A nanobody against a CBS domain protein, step by step

The starting design was a 115-residue nanobody, set against a CBS domain containing protein from Alphaproteobacteria with all three CDR loops and part of its framework in contact. All structures and binding effects described here were predicted by computation rather than measured in a laboratory.

Target sequence: MTPFIAKLIERGCVTVNADSALETVVDMLVKWGIGTVVVADQNMQVLGILSERDIIRHLSKGKTLEGMKAQDLMTAKVITVDQQVTSSELMHLMTKNRIRHVPITKDKKLVGIVSIGDVVKRMLEKYERETELIKQFINS

Starting nanobody: QLQLVESGGGLVQAGGSMRLSCAASRNIEYMQVGWHRQAPGKQRELVAKIIDKNRHYADSVKGRFTISRDNTKNTVYLQMNSLKVEDTAVYYCAANKIYSDNYYWGQGTQVTVSS

Computed backbone of the complex, before any changes:
Amino acid sequence: MTPFIAKLIERGCVTVNADSALETVVDMLVKWGIGTVVVADQNMQVLGILSERDIIRHLSKGKTLEGMKAQDLMTAKVITVDQQVTSSELMHLMTKNRIRHVPITKDKKLVGIVSIGDVVKRMLEKYERETELIKQFINS
Amino acid sequence: QLQLVESGGGLVQAGGSMRLSCAASRNIEYMQVGWHRQAPGKQRELVAKIIDKNRHYADSVKGRFTISRDNTKNTVYLQMNSLKVEDTAVYYCAANKIYSDNYYWGQGTQVTVSS
């Protein structure tokens, strides 16, 4: 497990239940200041992922949130990764599948989440370090 | 502008218990909050944190320490049981919005565990 992934697991993530009302999900997205929640069961198994984009798309079809639950709108076939994943593997996975968030699992249980922003930041840090080392070598 | 003020530190015998409190100047319910510590000559390390209903602990304190909070008082607690000399450190309260690198830190409270 890389230090990058270890930090993300330490950070954790915000979850909702499958039977959470969509109004509650919207409230959580606003109050936590986030765009995505993981839908998990009581055993922390990942059931789905639900974003503000999913909710906006639903509303754009003239539908309401009344009577709907997280399980009704979530993406149920979620791509997850385990704690052994690298930032390069994540970048490829996210761009290929056009996804912005990937839950991290350990022993098939949710332990964290990684965003495309996390991956981009990590890749930029690695690039800057390599560039600085090359400059030091050239100038020595 | 969030201010965090720790209290409850002091001197305690090994095997004893102590509870630390962290008072926040405003609502911290929808923030990640936690406790870190720094022993002399060592780097600051995470002890415990809470986000929503999920709690996480460093391996060195699991089963001995409990993090909790009272959102009506904007206060976070660290209950420390079965204290060891190795737990001697300055303990800092920390808070940040989830997924943000911008942490608010308290001033710290000294915990000294004597044999």
């Amino acid at each position: 497990m890389t230090p990058f992934i270890a930090k993300l697991i330490e950070r954790g993530c915000v979850t909702v239940n499958a039977d959470s009302a969509l109004e509650t999900v919207v409230d959580m997205l606003v109050k936590w200041g986030i765009g995505t929640v993981v839908v998990a069961d009581q055993n922390m198994q990942v059931l789905g992922i639900l974003s503000e984009r999913d909710i906006i798309r639903h509303l754009s079809k003239g539908k309401t949130l009344e009577g709907m639950k997280a399980q009704d709108l979530m993406t149920a076939k979620v791509i997850t990764v385990d704690q052994q994943v690298t930032s390069s593997e994540l970048m490829h996975l996210m761009t290929k599948n056009r996804i912005r968030h990937v839950p991290i699992t350990k022993d098939k249980k949710l332990v964290g989440i990684v965003s495309i922003g996390d991956v981009v930041k990590r890749m930029l840090e690695k690039y800057e370090r390599e560039t600085e080392l090359i400059k030091q070598f050239i100038n020595s | 502008q969030l201010q965090l003020v720790e209290s409850g530190g002091g001197l305690v015998q090994a095997g004893g218990s102590m509870r630390l409190s962290c008072a926040a100047s405003r609502n911290i319910e929808y923030m990640q909050v936690g406790w870190h510590r720094q022993a002399p000559g060592k780097q600051r390390e995470l002890v415990a944190k809470i986000i929503d209903k999920n709690r996480h602990y460093a391996d060195s304190v699991k089963g001995r320490f409990t993090i909790s909070r009272d959102n009506t008082k904007n206060t976070v607690y660290l209950q420390m049981n079965s204290l060891k000399v190795e737990d001697t450190a300055v303990y800092y309260c920390a808070a940040n919005k989830i997924y943000s690198d911008n942490y608010y830190w308290g001033q710290g409270t000294q915990v000294t565990v004597s044999s």

Numbering runs sequentially along each chain, not by an antibody scheme. The binder's Tyr30 in CDR1 lay against target Lys31 and Trp32, and its Ile51 and Asp52 in CDR2 met the same tryptophan. Framework Leu46 rested on target Glu10. In CDR3, Ile98 touched target Arg11, Tyr99 covered target Arg11, Ile34 and Ile113, and Asp101 formed a salt bridge with target Lys121. Every substitution was made in the working design, meaning the best binder so far, and judged against it.

The first step combined Ile51→His with Tyr99→Asp, and owing to the pair, the predicted complex weakened greatly. Binder Ile51 had packed against target Trp32, and binder Tyr99 against a partly hydrophobic patch, but the variant could not be placed reliably. More polar side chains may have suited these surfaces poorly, though neither substitution could be blamed alone. Both were dropped.

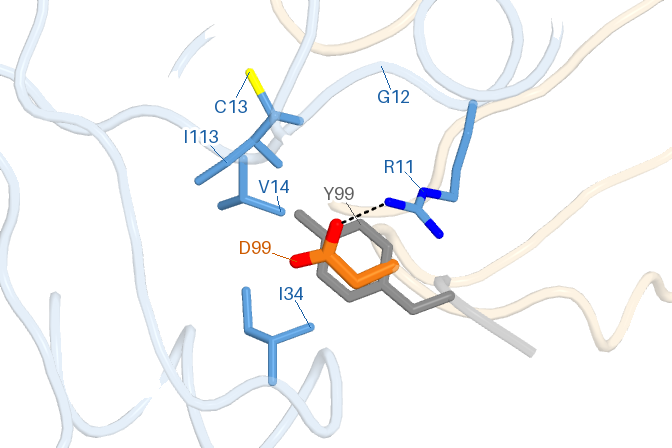
Binder Tyr99→Asp near target Arg11, Ile34 and Ile113, with the old side chain gray, the new one orange and target residues blue. In every panel, a dashed line is a polar contact in that particular model; the text follows the consensus of the predictions, so the two can differ.

The variant carrying Tyr30→Val and Ile51→Leu, modelled with the target, appeared to be a weaker binder. Valine still reached target Lys31 and Trp32, while leucine kept the contact with target Trp32 and added Cys13. The small valine perhaps covered its partners less fully than an aromatic ring had. The working design stayed unchanged.

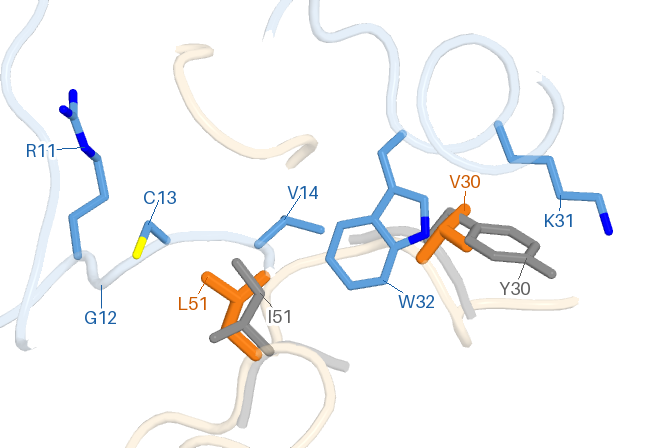
Binder Tyr30→Val and Ile51→Leu beside target Cys13, Lys31 and Trp32.

When Lys49→Leu was modelled in CDR2, the complex was severely destabilized, and the substitution was set aside. Lysine had only grazed target Glu10 and Arg11, yet with leucine no dependable binding position emerged. Such light contacts hardly explained the loss, although a hydrophobic group might sit badly beside those charged residues.

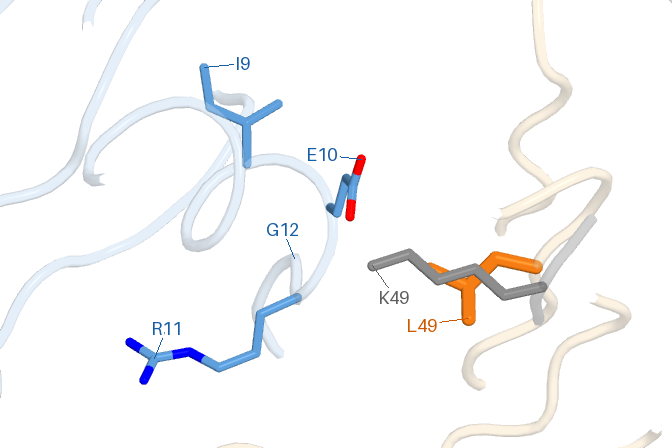
Binder Lys49→Leu with target Ile9 through Gly12.

Tyr30→Val, taken alone, was predicted to hurt binding badly and was not kept. Tyrosine had lain against target Lys31 and Trp32, whereas the valine variant had no clear placement. This supported the value of a broad ring here, and suggested that Ile51→Leu had cushioned the loss in the earlier pair.

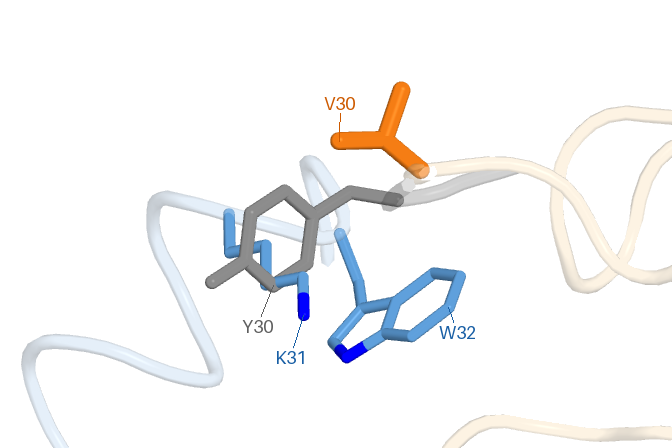
Binder Tyr30→Val beside target Lys31 and Trp32.

With Lys49→Arg and Asp101→Gln together, the computed complex weakened. Arginine replaced lysine's light touch with hydrogen bonds to the backbone of target Ile9 and Glu10. Binder Ile51 also reached target Cys13, and binder Asn54 engaged target Thr15 and Met44. Glutamine, however, only brushed target Lys121, and losing that salt bridge may have outweighed the gains. The pair was discarded.

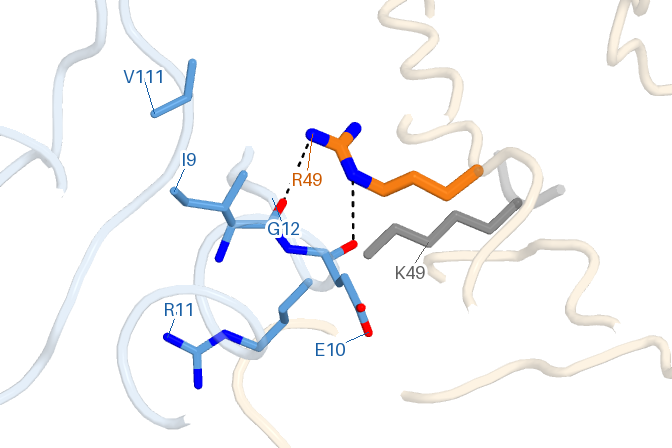
Binder Lys49→Arg with target Ile9 through Gly12 and Val111.

The variant with only Lys49→Arg was predicted to be a stronger binder and became the working design. Arginine, whose guanidinium group offers several hydrogen bond donors, bonded to the backbone of target Glu10, a residue lysine had scarcely reached. Binder Ile51, Ile98 and Tyr99 gained packing against target Gly12, Trp32 and Cys13, respectively. The comparison also identified Asp101→Gln as the costly part of the previous step.

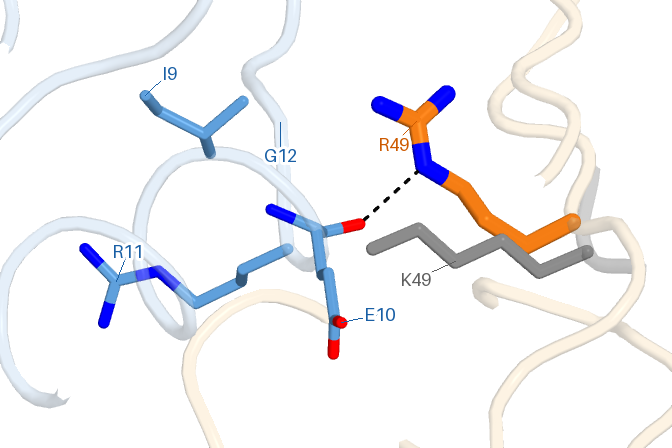
Binder Lys49→Arg beside target Ile9, Glu10, Arg11 and Gly12.

Modelling Arg49→Gln destabilized the complex, so arginine stayed. The hydrogen bond to the backbone of target Glu10 gave way to faint contact with Glu10 and Arg11. Glutamine can also donate hydrogen bonds, but it is shorter and uncharged, and probably could not engage that backbone as well.

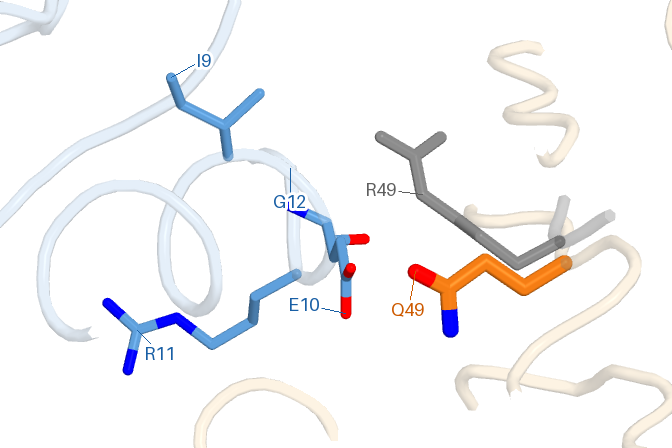
Binder Arg49→Gln near target Ile9 through Gly12.

Asp52→Asn and Asn96→Leu, made together, seemed in the prediction to help binding, and both were carried forward. Binder residue 52 leaned on target Trp32 before and after. In CDR3, Asn96 had lacked a steady partner, whereas Leu96 packed against target Arg11, whose side chain offers a hydrocarbon stretch as well as a charge. Binder Gln32 and Arg49 gained hydrogen bonds to the target backbone at Glu10 and Ile9, respectively. The leucine contact was a plausible contributor, but neither substitution was tested alone.

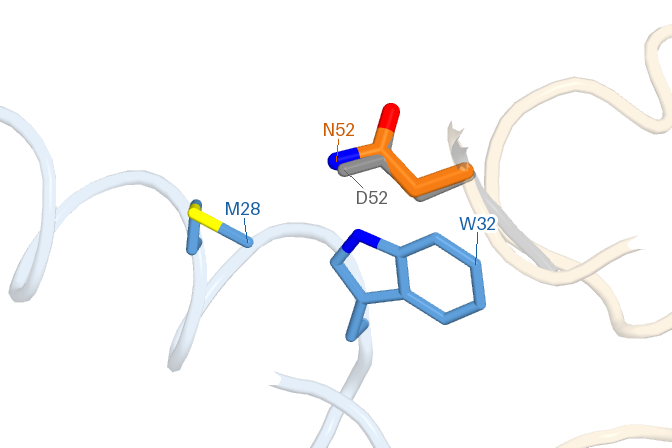
Binder Asp52→Asn with target Met28 and Trp32.

Owing to Tyr99→Lys, the predicted complex strengthened, and lysine entered the working design. Tyrosine had packed against target Arg11, Cys13, Ile34 and Ile113 and hydrogen bonded to the backbone of Val14, while lysine merely skimmed target Gly33. Binder Arg49 gained packing against target Arg11, and binder Ile98 lost it against target Val14. The contacts did not readily explain the improvement, a reminder that a residue with many partners can still be replaceable.

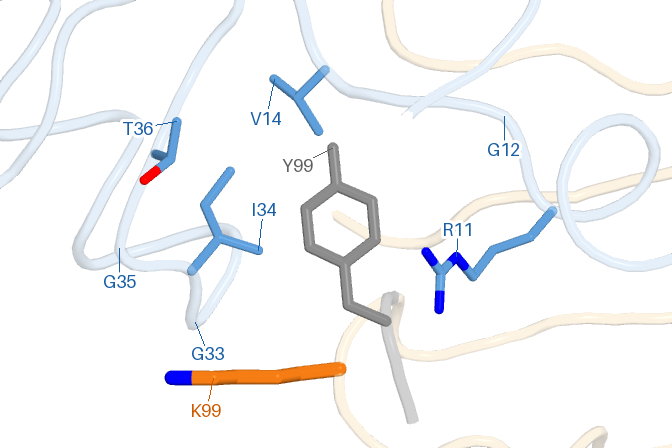
Binder Tyr99→Lys near target Arg11, Val14, Gly33 and Ile34.

The modelled Arg49→Ile variant appeared to be a far weaker binder and was rejected. Arginine had by then been hydrogen bonding to the backbone of target Ile9, Glu10 and Val111 while lying against Arg11. With isoleucine, no trustworthy arrangement was found, probably because its short hydrocarbon side chain could supply none of those bonds.

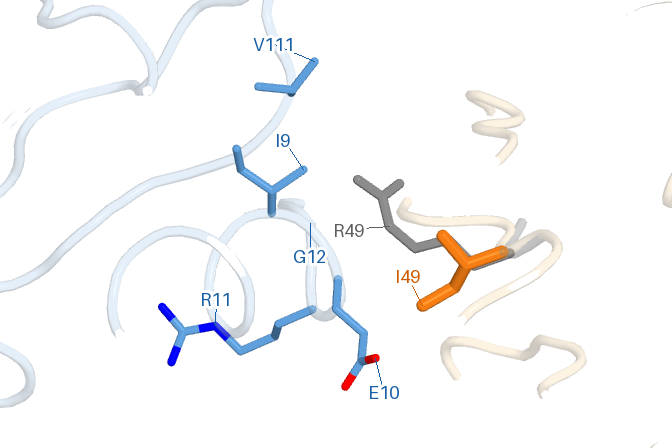
Binder Arg49→Ile, overlaid on the working design's pose, with target Ile9 through Gly12 and Val111.

When Lys99→Gln was modelled, the stability of the complex was essentially unaffected. Glutamine packed against target Gly33 and Ile34, where lysine had only just reached Gly33. A positive charge therefore seemed unnecessary here, and the earlier gain may have owed more to removing tyrosine than to adding lysine. The working design kept Lys99.

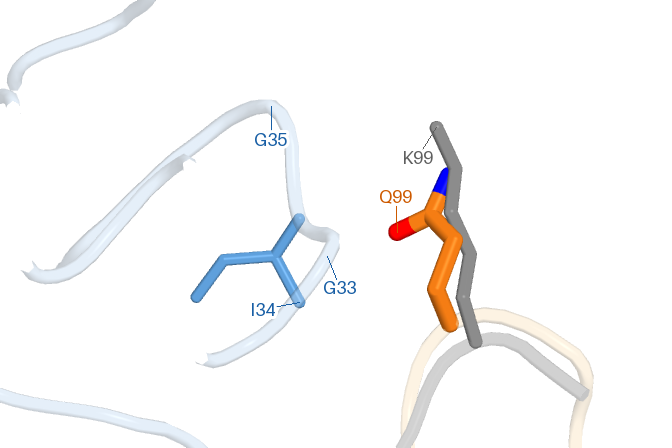
Binder Lys99→Gln beside target Gly33, Ile34 and Gly35.

Leu96→Phe seemed to matter little for predicted binding, and leucine was retained. Both side chains rested on target Arg11, suggesting that either hydrophobic shape would serve. Changes elsewhere may have cancelled out. Binder Asn52 gained contacts with target Val14 and Thr15, binder His36 lost target Glu10, and binder Arg49 traded its contacts with target Arg11 and Val111 for packing against Glu10.

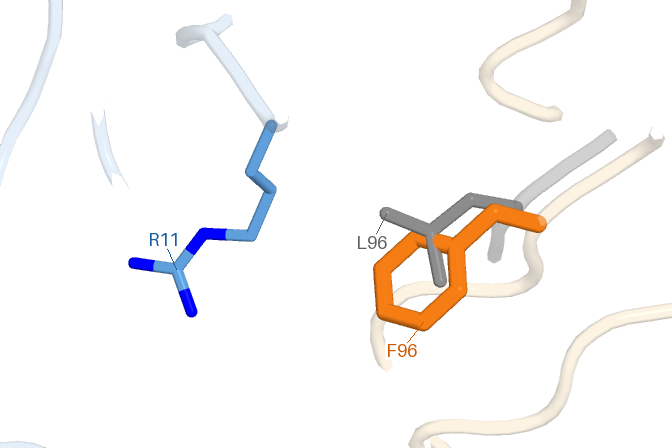
Binder Leu96→Phe next to target Arg11.

With Tyr103→Arg in CDR3, the computed complex stayed about as strong as before. Tyrosine had made only glancing contact with target Glu10 and Arg11, whereas arginine packed against Glu10 and formed a salt bridge with it. The cost of drawing charged groups out of water may have offset their attraction. The substitution was not adopted.

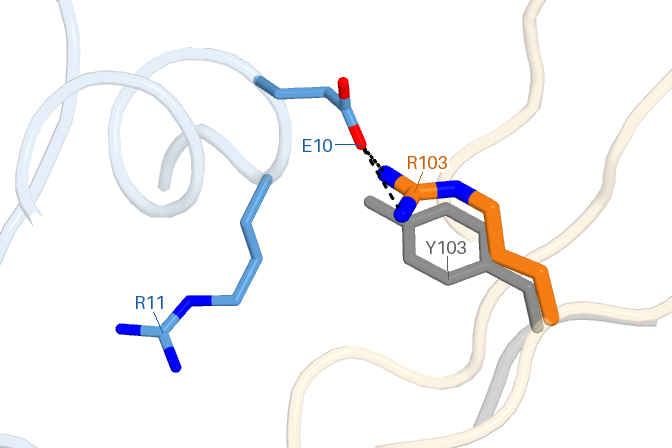
Binder Tyr103→Arg with target Glu10 and Arg11.

The Gln32→His variant in CDR1 was predicted to bind more weakly, so glutamine remained. It had hydrogen bonded to the backbone of target Glu10 and Arg11, while histidine kept the Glu10 bond and only packed against Arg11. Binder Arg49 also lost its contacts with target Arg11 and Val111, although some contacts appeared elsewhere, including a hydrogen bond from binder Asn54 to the backbone of target Cys13. The rigid ring probably could not reproduce the geometry of the flexible amide.

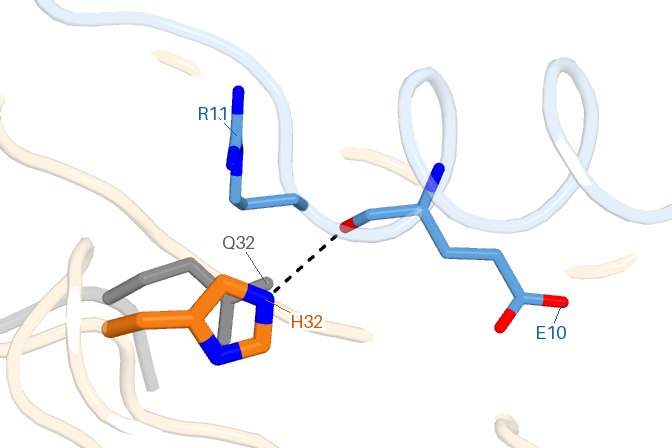
Binder Gln32→His beside target Glu10 and Arg11.

When Arg49→Leu was modelled, the complex was greatly destabilized, and arginine was kept. It had bonded to the backbone of target Ile9, Glu10 and Val111, whereas the leucine variant could not be positioned with confidence. Like the earlier leucine and isoleucine variants at this position, it pointed to a need for a long hydrogen bond donor.

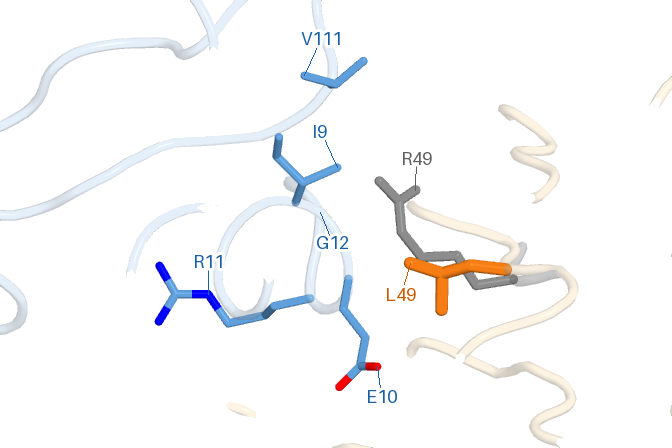
Binder Arg49→Leu, overlaid on the working design's pose, with target Ile9 through Gly12 and Val111.

The best design overall carried Lys49→Arg, Asp52→Asn, Asn96→Leu and Tyr99→Lys. It was predicted to bind far better than the start, and its interface was modelled with confidence.

Final nanobody: QLQLVESGGGLVQAGGSMRLSCAASRNIEYMQVGWHRQAPGKQRELVARIINKNRHYADSVKGRFTISRDNTKNTVYLQMNSLKVEDTAVYYCAALKIKSDNYYWGQGTQVTVSS

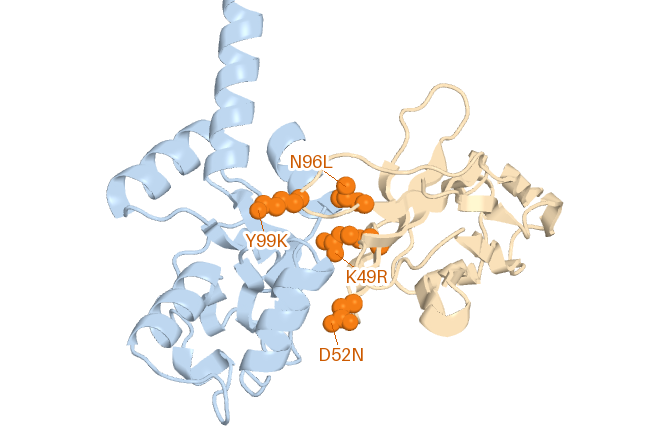
The whole final complex, with the target pale blue, the binder pale orange and the side chains that differ from the start as orange spheres.

Against this target, the predictions favored a binder that hydrogen bonded to the backbone of target Ile9, Glu10, Arg11 and Val111, using arginine at binder position 49 and glutamine at 32. Around that polar center they favored aromatic Tyr30 against target Lys31 and Trp32, and acidic Asp101 opposite target Lys121. The best model also had hydrophobic Ile51 and Ile98 on target Trp32, and leucine at binder position 96 on target Arg11, where phenylalanine did about as well. Untested supporting contacts came from binder His36 and Leu46 on target Glu10, binder Asn54 on target Thr15, and binder Asp59 on target Lys106.

At binder position 99, the predictions preferred a flexible polar side chain, lysine or glutamine, to tyrosine, and they gave no clear reward for an extra salt bridge from position 103. They argued against shrinking the binder's Tyr30 to valine, replacing its Gln32 with histidine or exchanging its Asp101 for neutral glutamine, and most consistently against a hydrophobic side chain at its position 49.